User: A tyrosine on a strand, surrounded by acidic residues, marks this site on a META domain-containing protein from Bacteroidota.

The target is: MSCNNDDNNPRSEVKNQIESNVQQGTWRITKFIDSNEDETNHFIGYIFTFQNSGVLSANNGTNNYEGTWSITEGDIDDDSPDDLDFNIYFNLTNDFEDLNDDWDIISQSATKIELMDVSGGNGDEEYLTFEKN

The starting 92-residue minibinder is: SSEEIRRFILVLQENLTDAKRLIKRLIKRGLFDAAERVLRRERARVFAFLRVNVRRFRFSRDQQEFAERYIRRRFNKIQDFLNSSRREARRQ

Predicted starting complex, target first:
């Protein structure tokens, strides 16, 4: 306690690390599971770029889409140690709308970000993975 | 401008995270009636926040309808989690 800054937040450090990692280079979706259906093939060929401005672009050589990304944090809570949301928002009425969520972060590294969302009480799980190109 | 709307979406997402975490904290404490009341209040607050900014930034009709659908989906997911958590607590 006395050796640390009082306003240090370990979750803020993780948030900053993830933000720094995803902004390096370009990324591809290697897994997208929606309502127990593997829909990864909808995103084959798309290269994703996470910009410092909060712009998330996706380009496959034919289409170029822009949306937003952000990482938002809640209050620190002993009961909720994983309070970071990875937000994706595309204002599109195609397959990209399915990416719109406040994703939970399963794991992260300089080359791979694994995301998950659990809907309701029926056990349906959604998964989204980006890997660095 | 598209930049102003993009910045608004980022702020909207901050508001949605705050609402979700507050409601989930109440649910974890078993305070389900309080969670229900806060959910209704926060939903109304976030929609009111959108309405003000629709006028301020002159959203197109499509942009407004999309943002409304996005907010509705976020609160529907929270409501589903509340409902399932309440059912689980009753079984214990």
């Amino acid at each position: 306690m006395s050796c640390n800054n009082d306003d240090n937040n370990p979750r803020s450090e993780v948030k900053n690390q993830i933000e720094s990692n995803v902004q390096q280079g370009t990324w591809r979706i290697t897994k997208f599971i929606d309502s127990n259906e593997d829909e990864t093939n909808h995103f084959i060929g798309y290269i994703f770029t996470f910009q410092n401005s909060g712009v998330l672009s996706a380009n496959n050589g034919t289409n170029n889409y822009e949306g937003t990304w952000s990482i938002t944090e809640g209050d620190i809570d002993d009961d909720s140690p994983d309070d970071l949301d990875f937000n994706i928002y595309f204002n599109l009425t195609n397959d990209f709308e399915d990416l719109n969520d406040d994703w939970d972060i399963i794991s992260q590294s300089a080359t791979k970000i694994e995301l998950m969302d659990v809907s309701g009480g029926n056990g349906d799980e959604e998964y989204l993975t980006f890997e660095k190109n | 401008s598209s930049e102003e709307i993009r910045r608004f979406i980022l702020v909207l997402q901050e508001n949605l995270t705050d609402a979700k975490r507050l409601i989930k904290r109440l649910i974890k404490r078993g305070l389900f009636d309080a969670a229900e009341r806060v959910l209704r209040r926060e939903r109304a607050r976030v929609f009111a926040f959108l309405r003000v900014n629709v006028r301020r930034f002159r959203f197109s009709r499509d942009q407004q309808e999309f943002a409304e659908r996005y907010i509705r989906r976020r609160f529907n997911k929270i409501q589903d989690f509340l409902n399932s958590s309440r059912r689980e607590a009753r079984r214990q």

Model: The structures and outcomes here are all model predictions, so experiments might show something different.

User: The first round is I9F+R21Q, in binder helix 1. Ile9 rests on that tyrosine, target Tyr89, while Arg21 salt-bridges to target Asp85 and hydrogen-bonds to the neighboring backbone. Would this variant improve on the start?

Model: No, it is a large predicted setback. Phe9 still meets Tyr89, while Gln21 trades arginine's contacts for a hydrogen bond to the target's Asp82 backbone. The bulkier ring may fit poorly, but either mutation could be responsible.

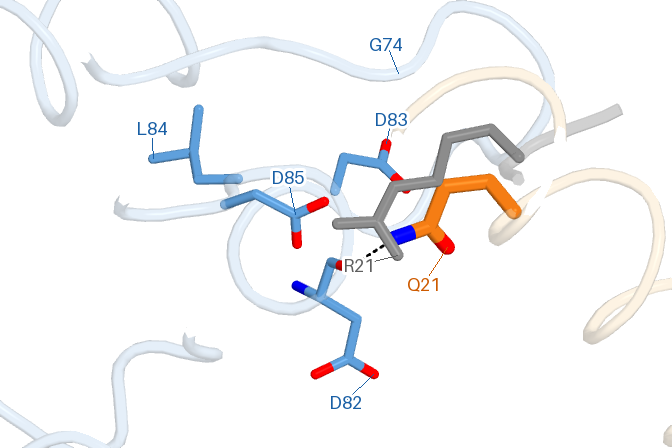
R21Q is shown with the old side chain in gray, the new one in orange, and target residues including Asp82 and Asp85 in blue. Each close-up shows one of several predicted models, with close polar atoms joined by dashes; the description keeps to bonds found in a majority of the models.

User: Binder Lys20 forms salt bridges with target Asp85 and Asp102. Tell me whether K20N affects binding.

Model: It seems to: predicted binding weakens sharply, and the binder has no reliable placement. Asparagine is neutral and probably too short to span those carboxylates.

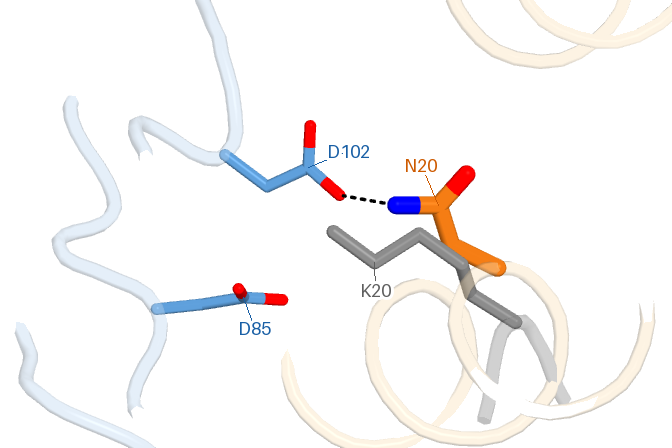
K20N is shown with target Asp85 and Asp102.

User: In binder helix 3, Phe66 lies against target Tyr89 through Leu92 and Glu97, and Tyr70 against Tyr89 and Asn100. Is binding preserved with F66Y+Y70F?

Model: No, it is predicted to fall greatly. One ring gains a hydroxyl and the other loses one, but the complex is too uncertain to show which matters.

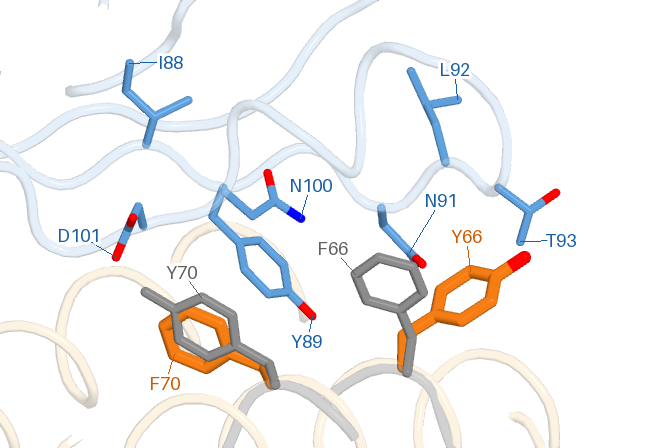
F66Y+Y70F is overlaid on the earlier pose, near target Tyr89, Leu92 and Asn100.

User: Binder Gln13 hydrogen-bonds to target Ser70 and touches Asn87. Would switching to Q13R improve the design?

Model: No, the prediction is a major setback, with no dependable arrangement. Arginine may be too long for this spot against the strands, however acidic the target is overall.

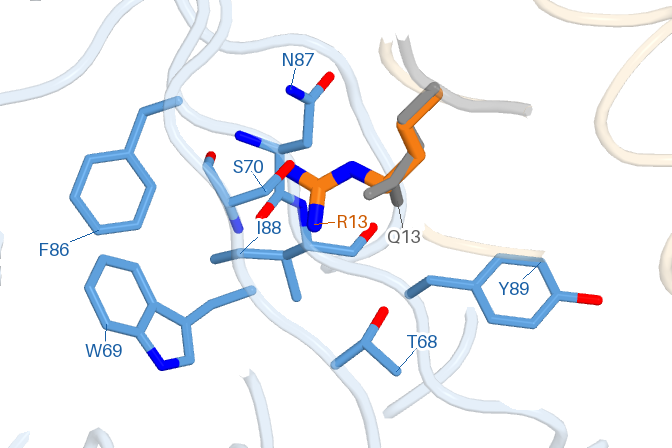
Q13R is laid onto the earlier pose beside target Ser70 and Asn87.

User: Binder Arg74 forms a salt bridge with target Asp102. Does R74E affect binding?

Model: It appears to: modelled binding is far weaker, and the docking is unresolved. Glutamate likely turns attraction to Asp102 into repulsion.

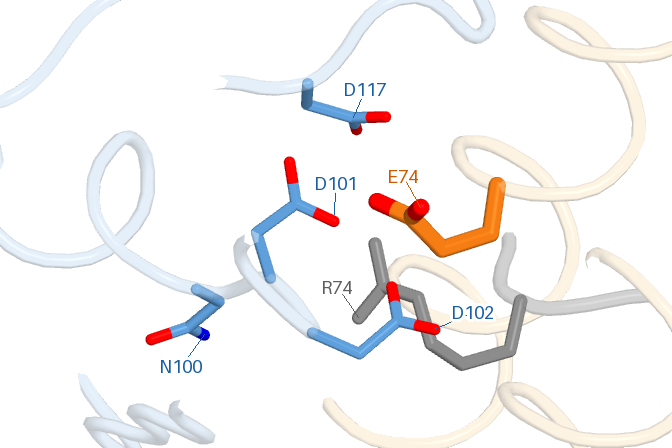
R74E is shown near target Asp101 and Asp102.

User: K20A+R21Q changes the binder's salt-bridge partners for target Asp85, including the lysine that also reaches Asp102. Does binding survive?

Model: It is expected to drop steeply, and no convincing complex emerges. Losing Lys20 could be enough, given K20N, though this pair does not isolate it.

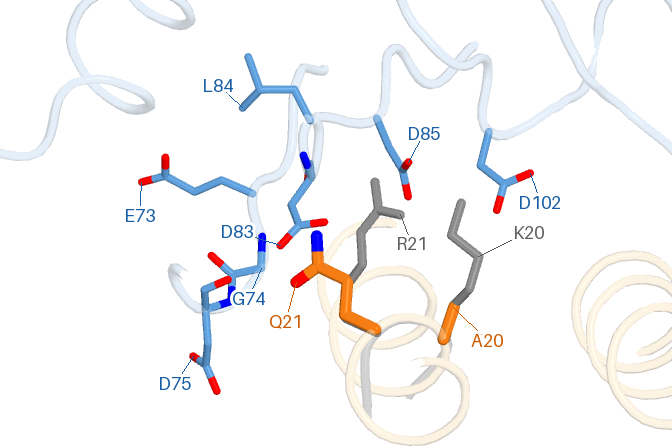
K20A+R21Q is superimposed on the earlier pose near target Asp83, Asp85 and Asp102.

User: Binder Arg6 touches target Val55 and Thr68 and hydrogen-bonds to the Ser53 backbone. Would R6I+K20R, which also replaces the lysine between Asp85 and Asp102, make a better lead?

Model: No, it is a large computed setback. Ile6 keeps only Thr68, while Arg20 pairs with target Asp85, Asp102 and Asp104. An added salt bridge evidently guarantees nothing, and the contacts do not settle the cause.

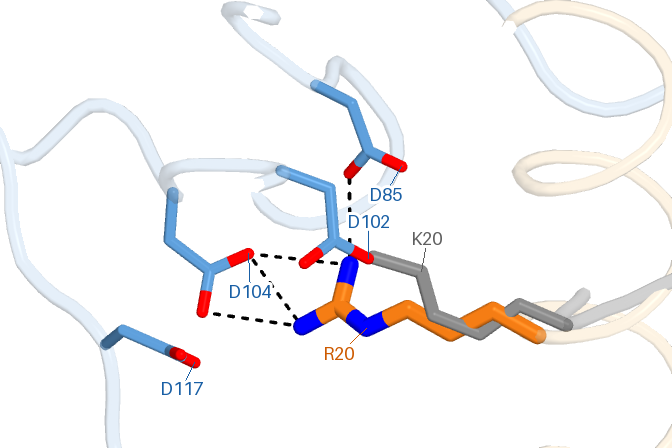
K20R is shown with target Asp85, Asp102 and Asp104.

User: Tell me whether Y70F alone matters, where the binder's tyrosine meets target Tyr89 and Asn100.

Model: It seems to: predicted binding weakens greatly, leaving no trustworthy pose. Only the hydroxyl is removed, so it may suit these polar surroundings, although the starting contacts show no hydrogen bond for it. This mutation could also account for the F66Y+Y70F result.

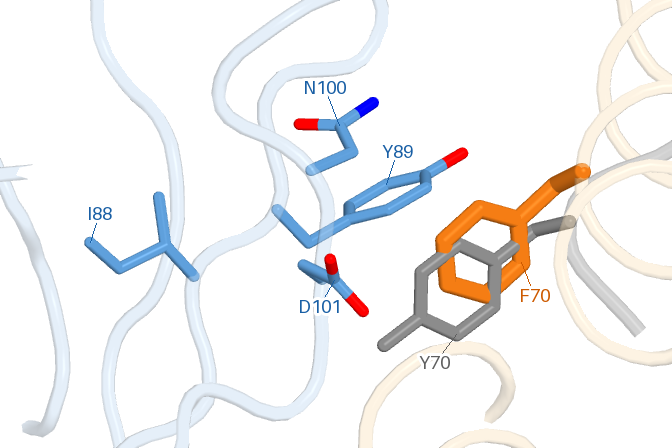
Y70F is shown beside target Tyr89, Asn100 and Asp101.

User: Is binding preserved when R74H replaces the binder arginine paired with target Asp102?

Model: No, it is reduced in the prediction, though less than with R74E. His74 hydrogen-bonds to Asp102. Being mostly neutral, histidine probably avoids repulsion without matching arginine's attraction.

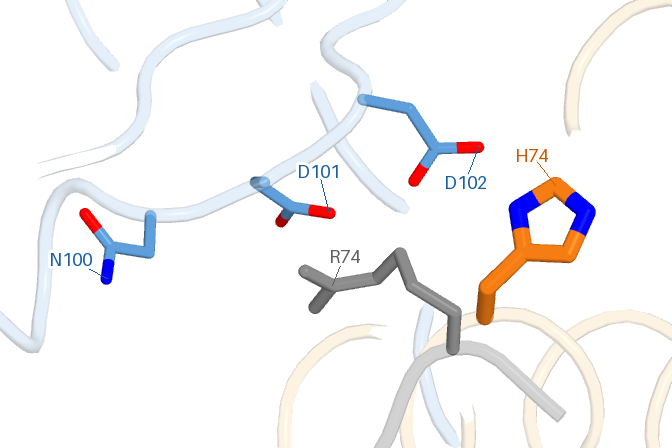
R74H appears with target Asn100, Asp101 and Asp102.

User: Binder Lys77 pairs with target Asp101, Asp117 and Glu126. Would Y70E+K77S, which also changes the ring against Tyr89 and Asn100, improve matters?

Model: No, it is a severe modelled setback. Glu70 still touches Tyr89, but Ser77 finds no lasting partner. Removing a ring and making the binder more negative beside an acidic patch could both contribute.

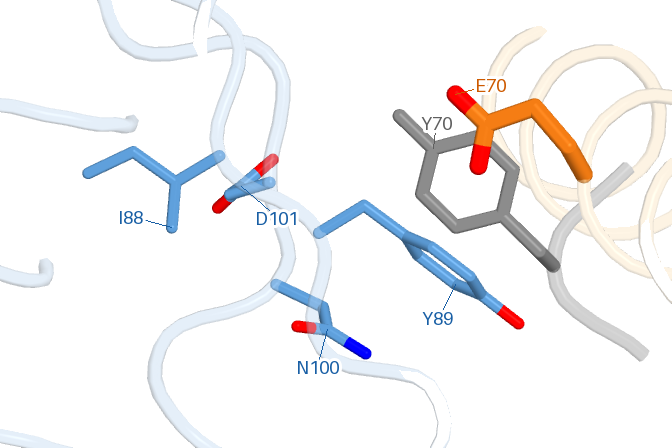
Y70E is shown near target Tyr89 and Asp101.

User: Binder Arg25 salt-bridges to target Asp75, as Lys20 does to Asp85 and Asp102. Does K20R+R25N affect binding?

Model: Apparently so: computed binding weakens. Arg20 holds only Asp85, and Asn25 makes no stable contact. The lost link to Asp102 is a plausible cause, but the mutations' effects cannot be separated.

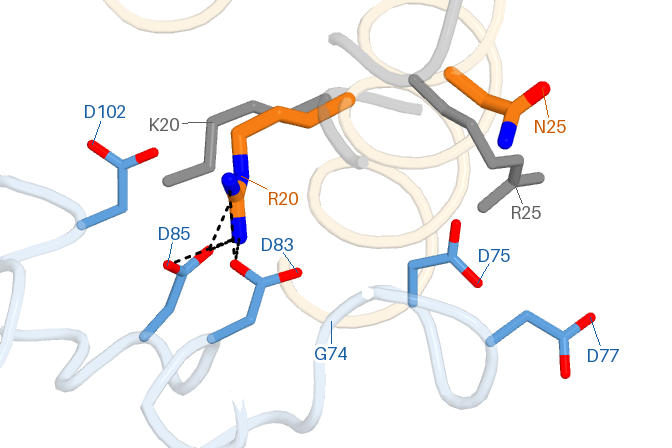
K20R+R25N is shown with target Asp75, Asp85 and Asp102.

User: Does binding hold up with Q13W, replacing the binder glutamine at target Ser70 and Asn87?

Model: No, it is predicted to be much reduced, and the binder's position is uncertain. Together with Q13R, this suggests there is little room for a large side chain.

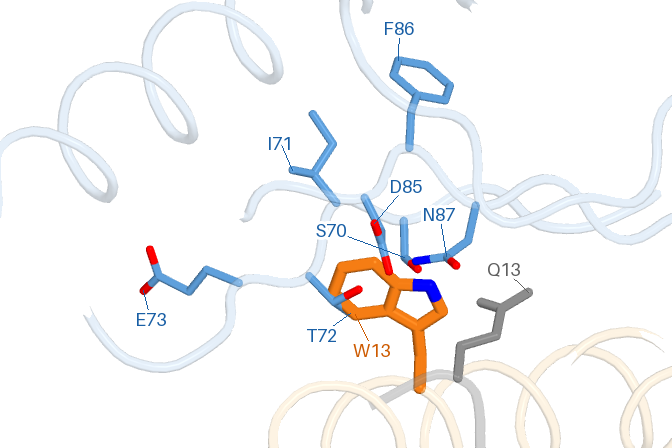
Q13W is overlaid on the earlier pose near target Ser70, Thr72 and Asn87.

User: Binder Glu14 touches target Thr72, and Arg21 engages Gly74 and Asp83 through Asp85. Would swapping the current lead for E14K+R21K help?

Model: No, it is predicted to be a lateral change, so the starting design stays. Lys14 adds a salt bridge to target Asp75 and a bond to the Glu73 backbone. Lys21 contacts Asp82 and Asp83 but loses Asp85. The effects may cancel, or both may be small.

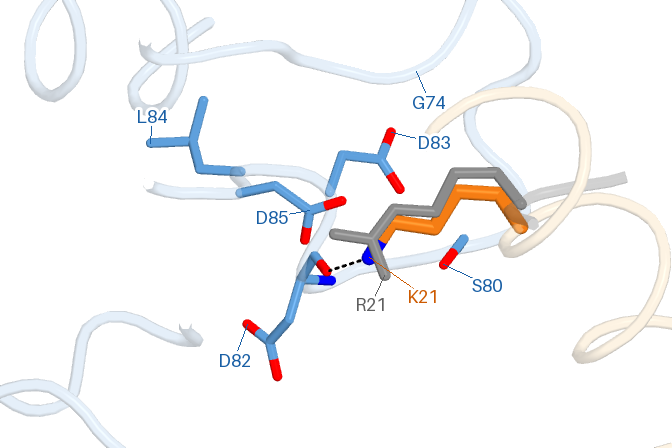
R21K is shown near target Asp82, Asp83 and Asp85.

User: Tell me whether R21L affects binding, at that same binder arginine with its backbone hydrogen bonds and Asp85 salt bridge.

Model: It seems to: predicted binding improves, and this variant becomes the current lead. Leu21 simply rests against target Asp83, so the contacts do not explain the gain. Perhaps arginine's polar bonds fail to repay the cost of immobilizing it and stripping away its water.

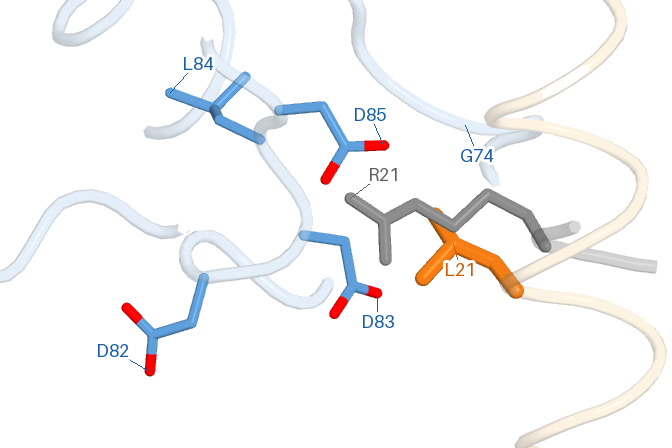
R21L appears with target Gly74, Asp83 and Asp85.

User: Binder Ile9 sits against target Tyr89. Is binding preserved when I9M is added to the current lead?

Model: No, modelled binding falls sharply. Met9 still touches Tyr89, but binder Glu14 loses target Thr72, and binder Asp18 loses its bond to the Asp75 backbone. Isoleucine's compact, branched shape may seat the helix better than methionine or phenylalanine does.

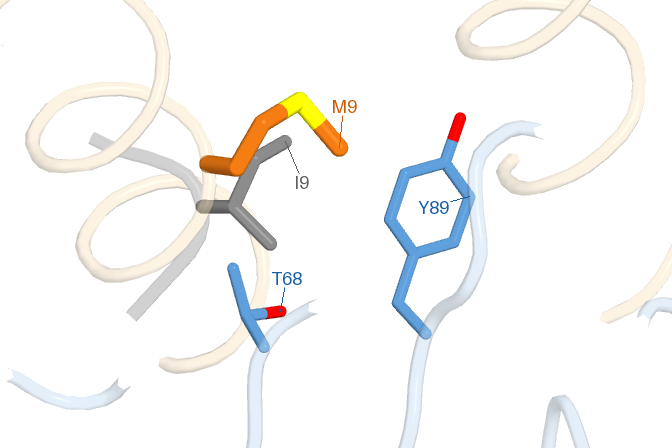
I9M is shown beside target Thr68 and Tyr89.

User: In the current lead, Arg6 lies against target Val55 and Thr68, while Arg25 only grazes Asp77. Would R6N+R25L be an improvement?

Model: Yes, a predicted improvement, and both mutations carry forward. The binder shifts, with Asn6 on Thr68 and Leu25 on target Ile76, while binder Gln13 moves its hydrogen bond from Ser70 to Asn87. Hydrophobic contact with Ile76 may help, but neither mutation can take sole credit.

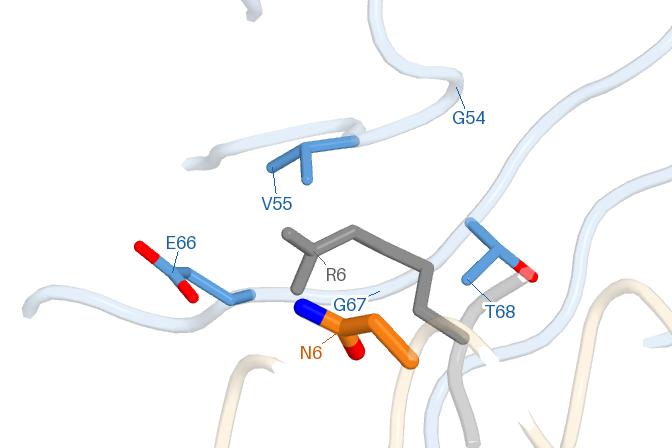
R6N is shown near target Val55, Glu66 and Thr68.

User: Binder Lys77 now pairs with target Asp101, Asp102 and Asp117, and binder Asp80 touches Gly120. Does K77R+D80E affect binding?

Model: It appears to: computed binding weakens. Arg77 exchanges Asp102 for target Glu126, Glu80 scarcely reaches Gly120, and binder Arg73 loses its bridge to Asp117. Both charges are conserved, so side-chain length or shape is the likelier problem.

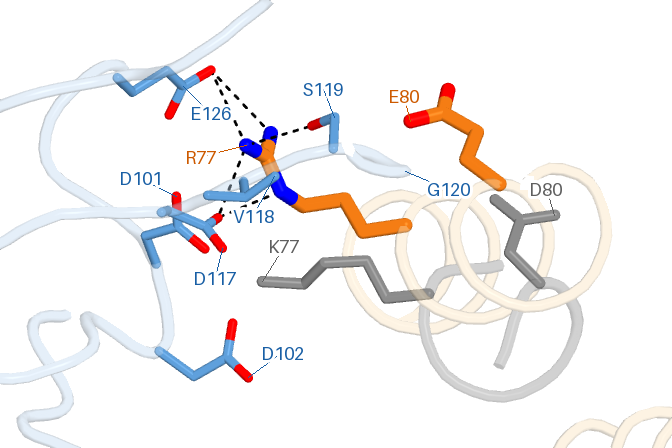
K77R+D80E is shown with target Asp101, Asp117, Gly120 and Glu126.

User: Binder Thr17 touches target Thr72, and Phe66 now lies against Leu92, Thr93 and Glu97. Is binding preserved with T17A+F66V?

Model: It is preserved and improved in the prediction, so both mutations stay. Ala17 keeps Thr72, and Val66 meets target Tyr89, Asn91, Thr93 and Glu97. The backbone of binder Ala67 gains a hydrogen bond to Tyr89, and binder Asn6 gains one to target Glu66. Smaller side chains may let the helices settle closer, though each mutation's share is unknown.

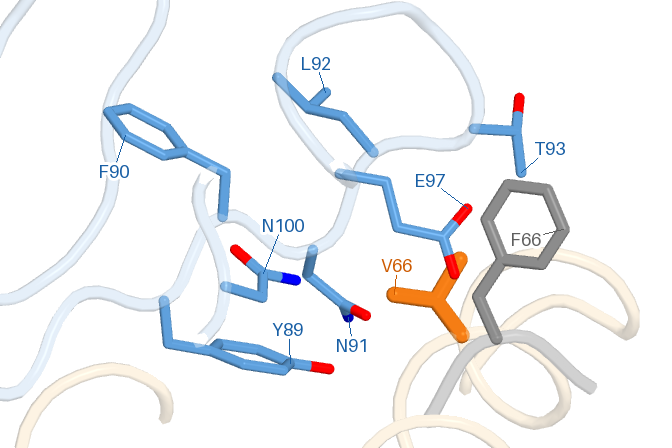
F66V is shown with target Tyr89, Asn91, Thr93 and Glu97.

User: Which design comes out best overall?

Model: The one carrying R6N+T17A+R21L+R25L+F66V is predicted to bind far better than the start, with a confidently modelled interface.

Its sequence is: SSEEINRFILVLQENLADAKLLIKLLIKRGLFDAAERVLRRERARVFAFLRVNVRRFRFSRDQQEVAERYIRRRFNKIQDFLNSSRREARRQ

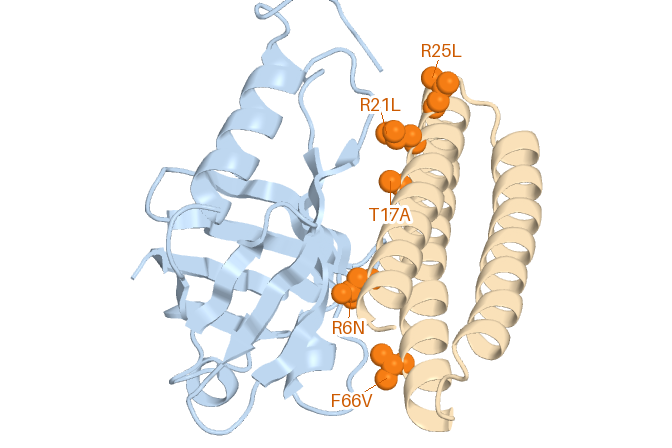
The final complex shows the target in pale blue and the binder in pale orange, with side chains that differ from the start as orange spheres.

User: What does this target want from a binder?

Model: The predictions favor a close fit around target Tyr89, supplied by the binder's branched Ile9, Tyr70 with its hydroxyl, Val66 and the Ala67 backbone. They also favor positive charges facing the acidic residues alongside: binder Lys20 between target Asp85 and Asp102, Arg74 at Asp102, and Lys77 among Asp101, Asp102 and Asp117. Binder Arg69 and Arg73 add salt bridges whose importance is untested.

Positive charge is not preferred everywhere. Leucine does better than arginine at binder position 21, where it ends up against the target loop from Glu73 to Ile76. The smaller Asn6, Ala17, Leu25 and Val66 are supported only as parts of pairs, and Leu25 has no steady contact in the final complex.

On the binder, the predictions argue against bulky residues at 13, methionine at 9, phenylalanine at 70, and removing the positive charge at 20 or 74. Even conservative mutations can be costly here, and a design with fewer salt bridges can be predicted to bind better.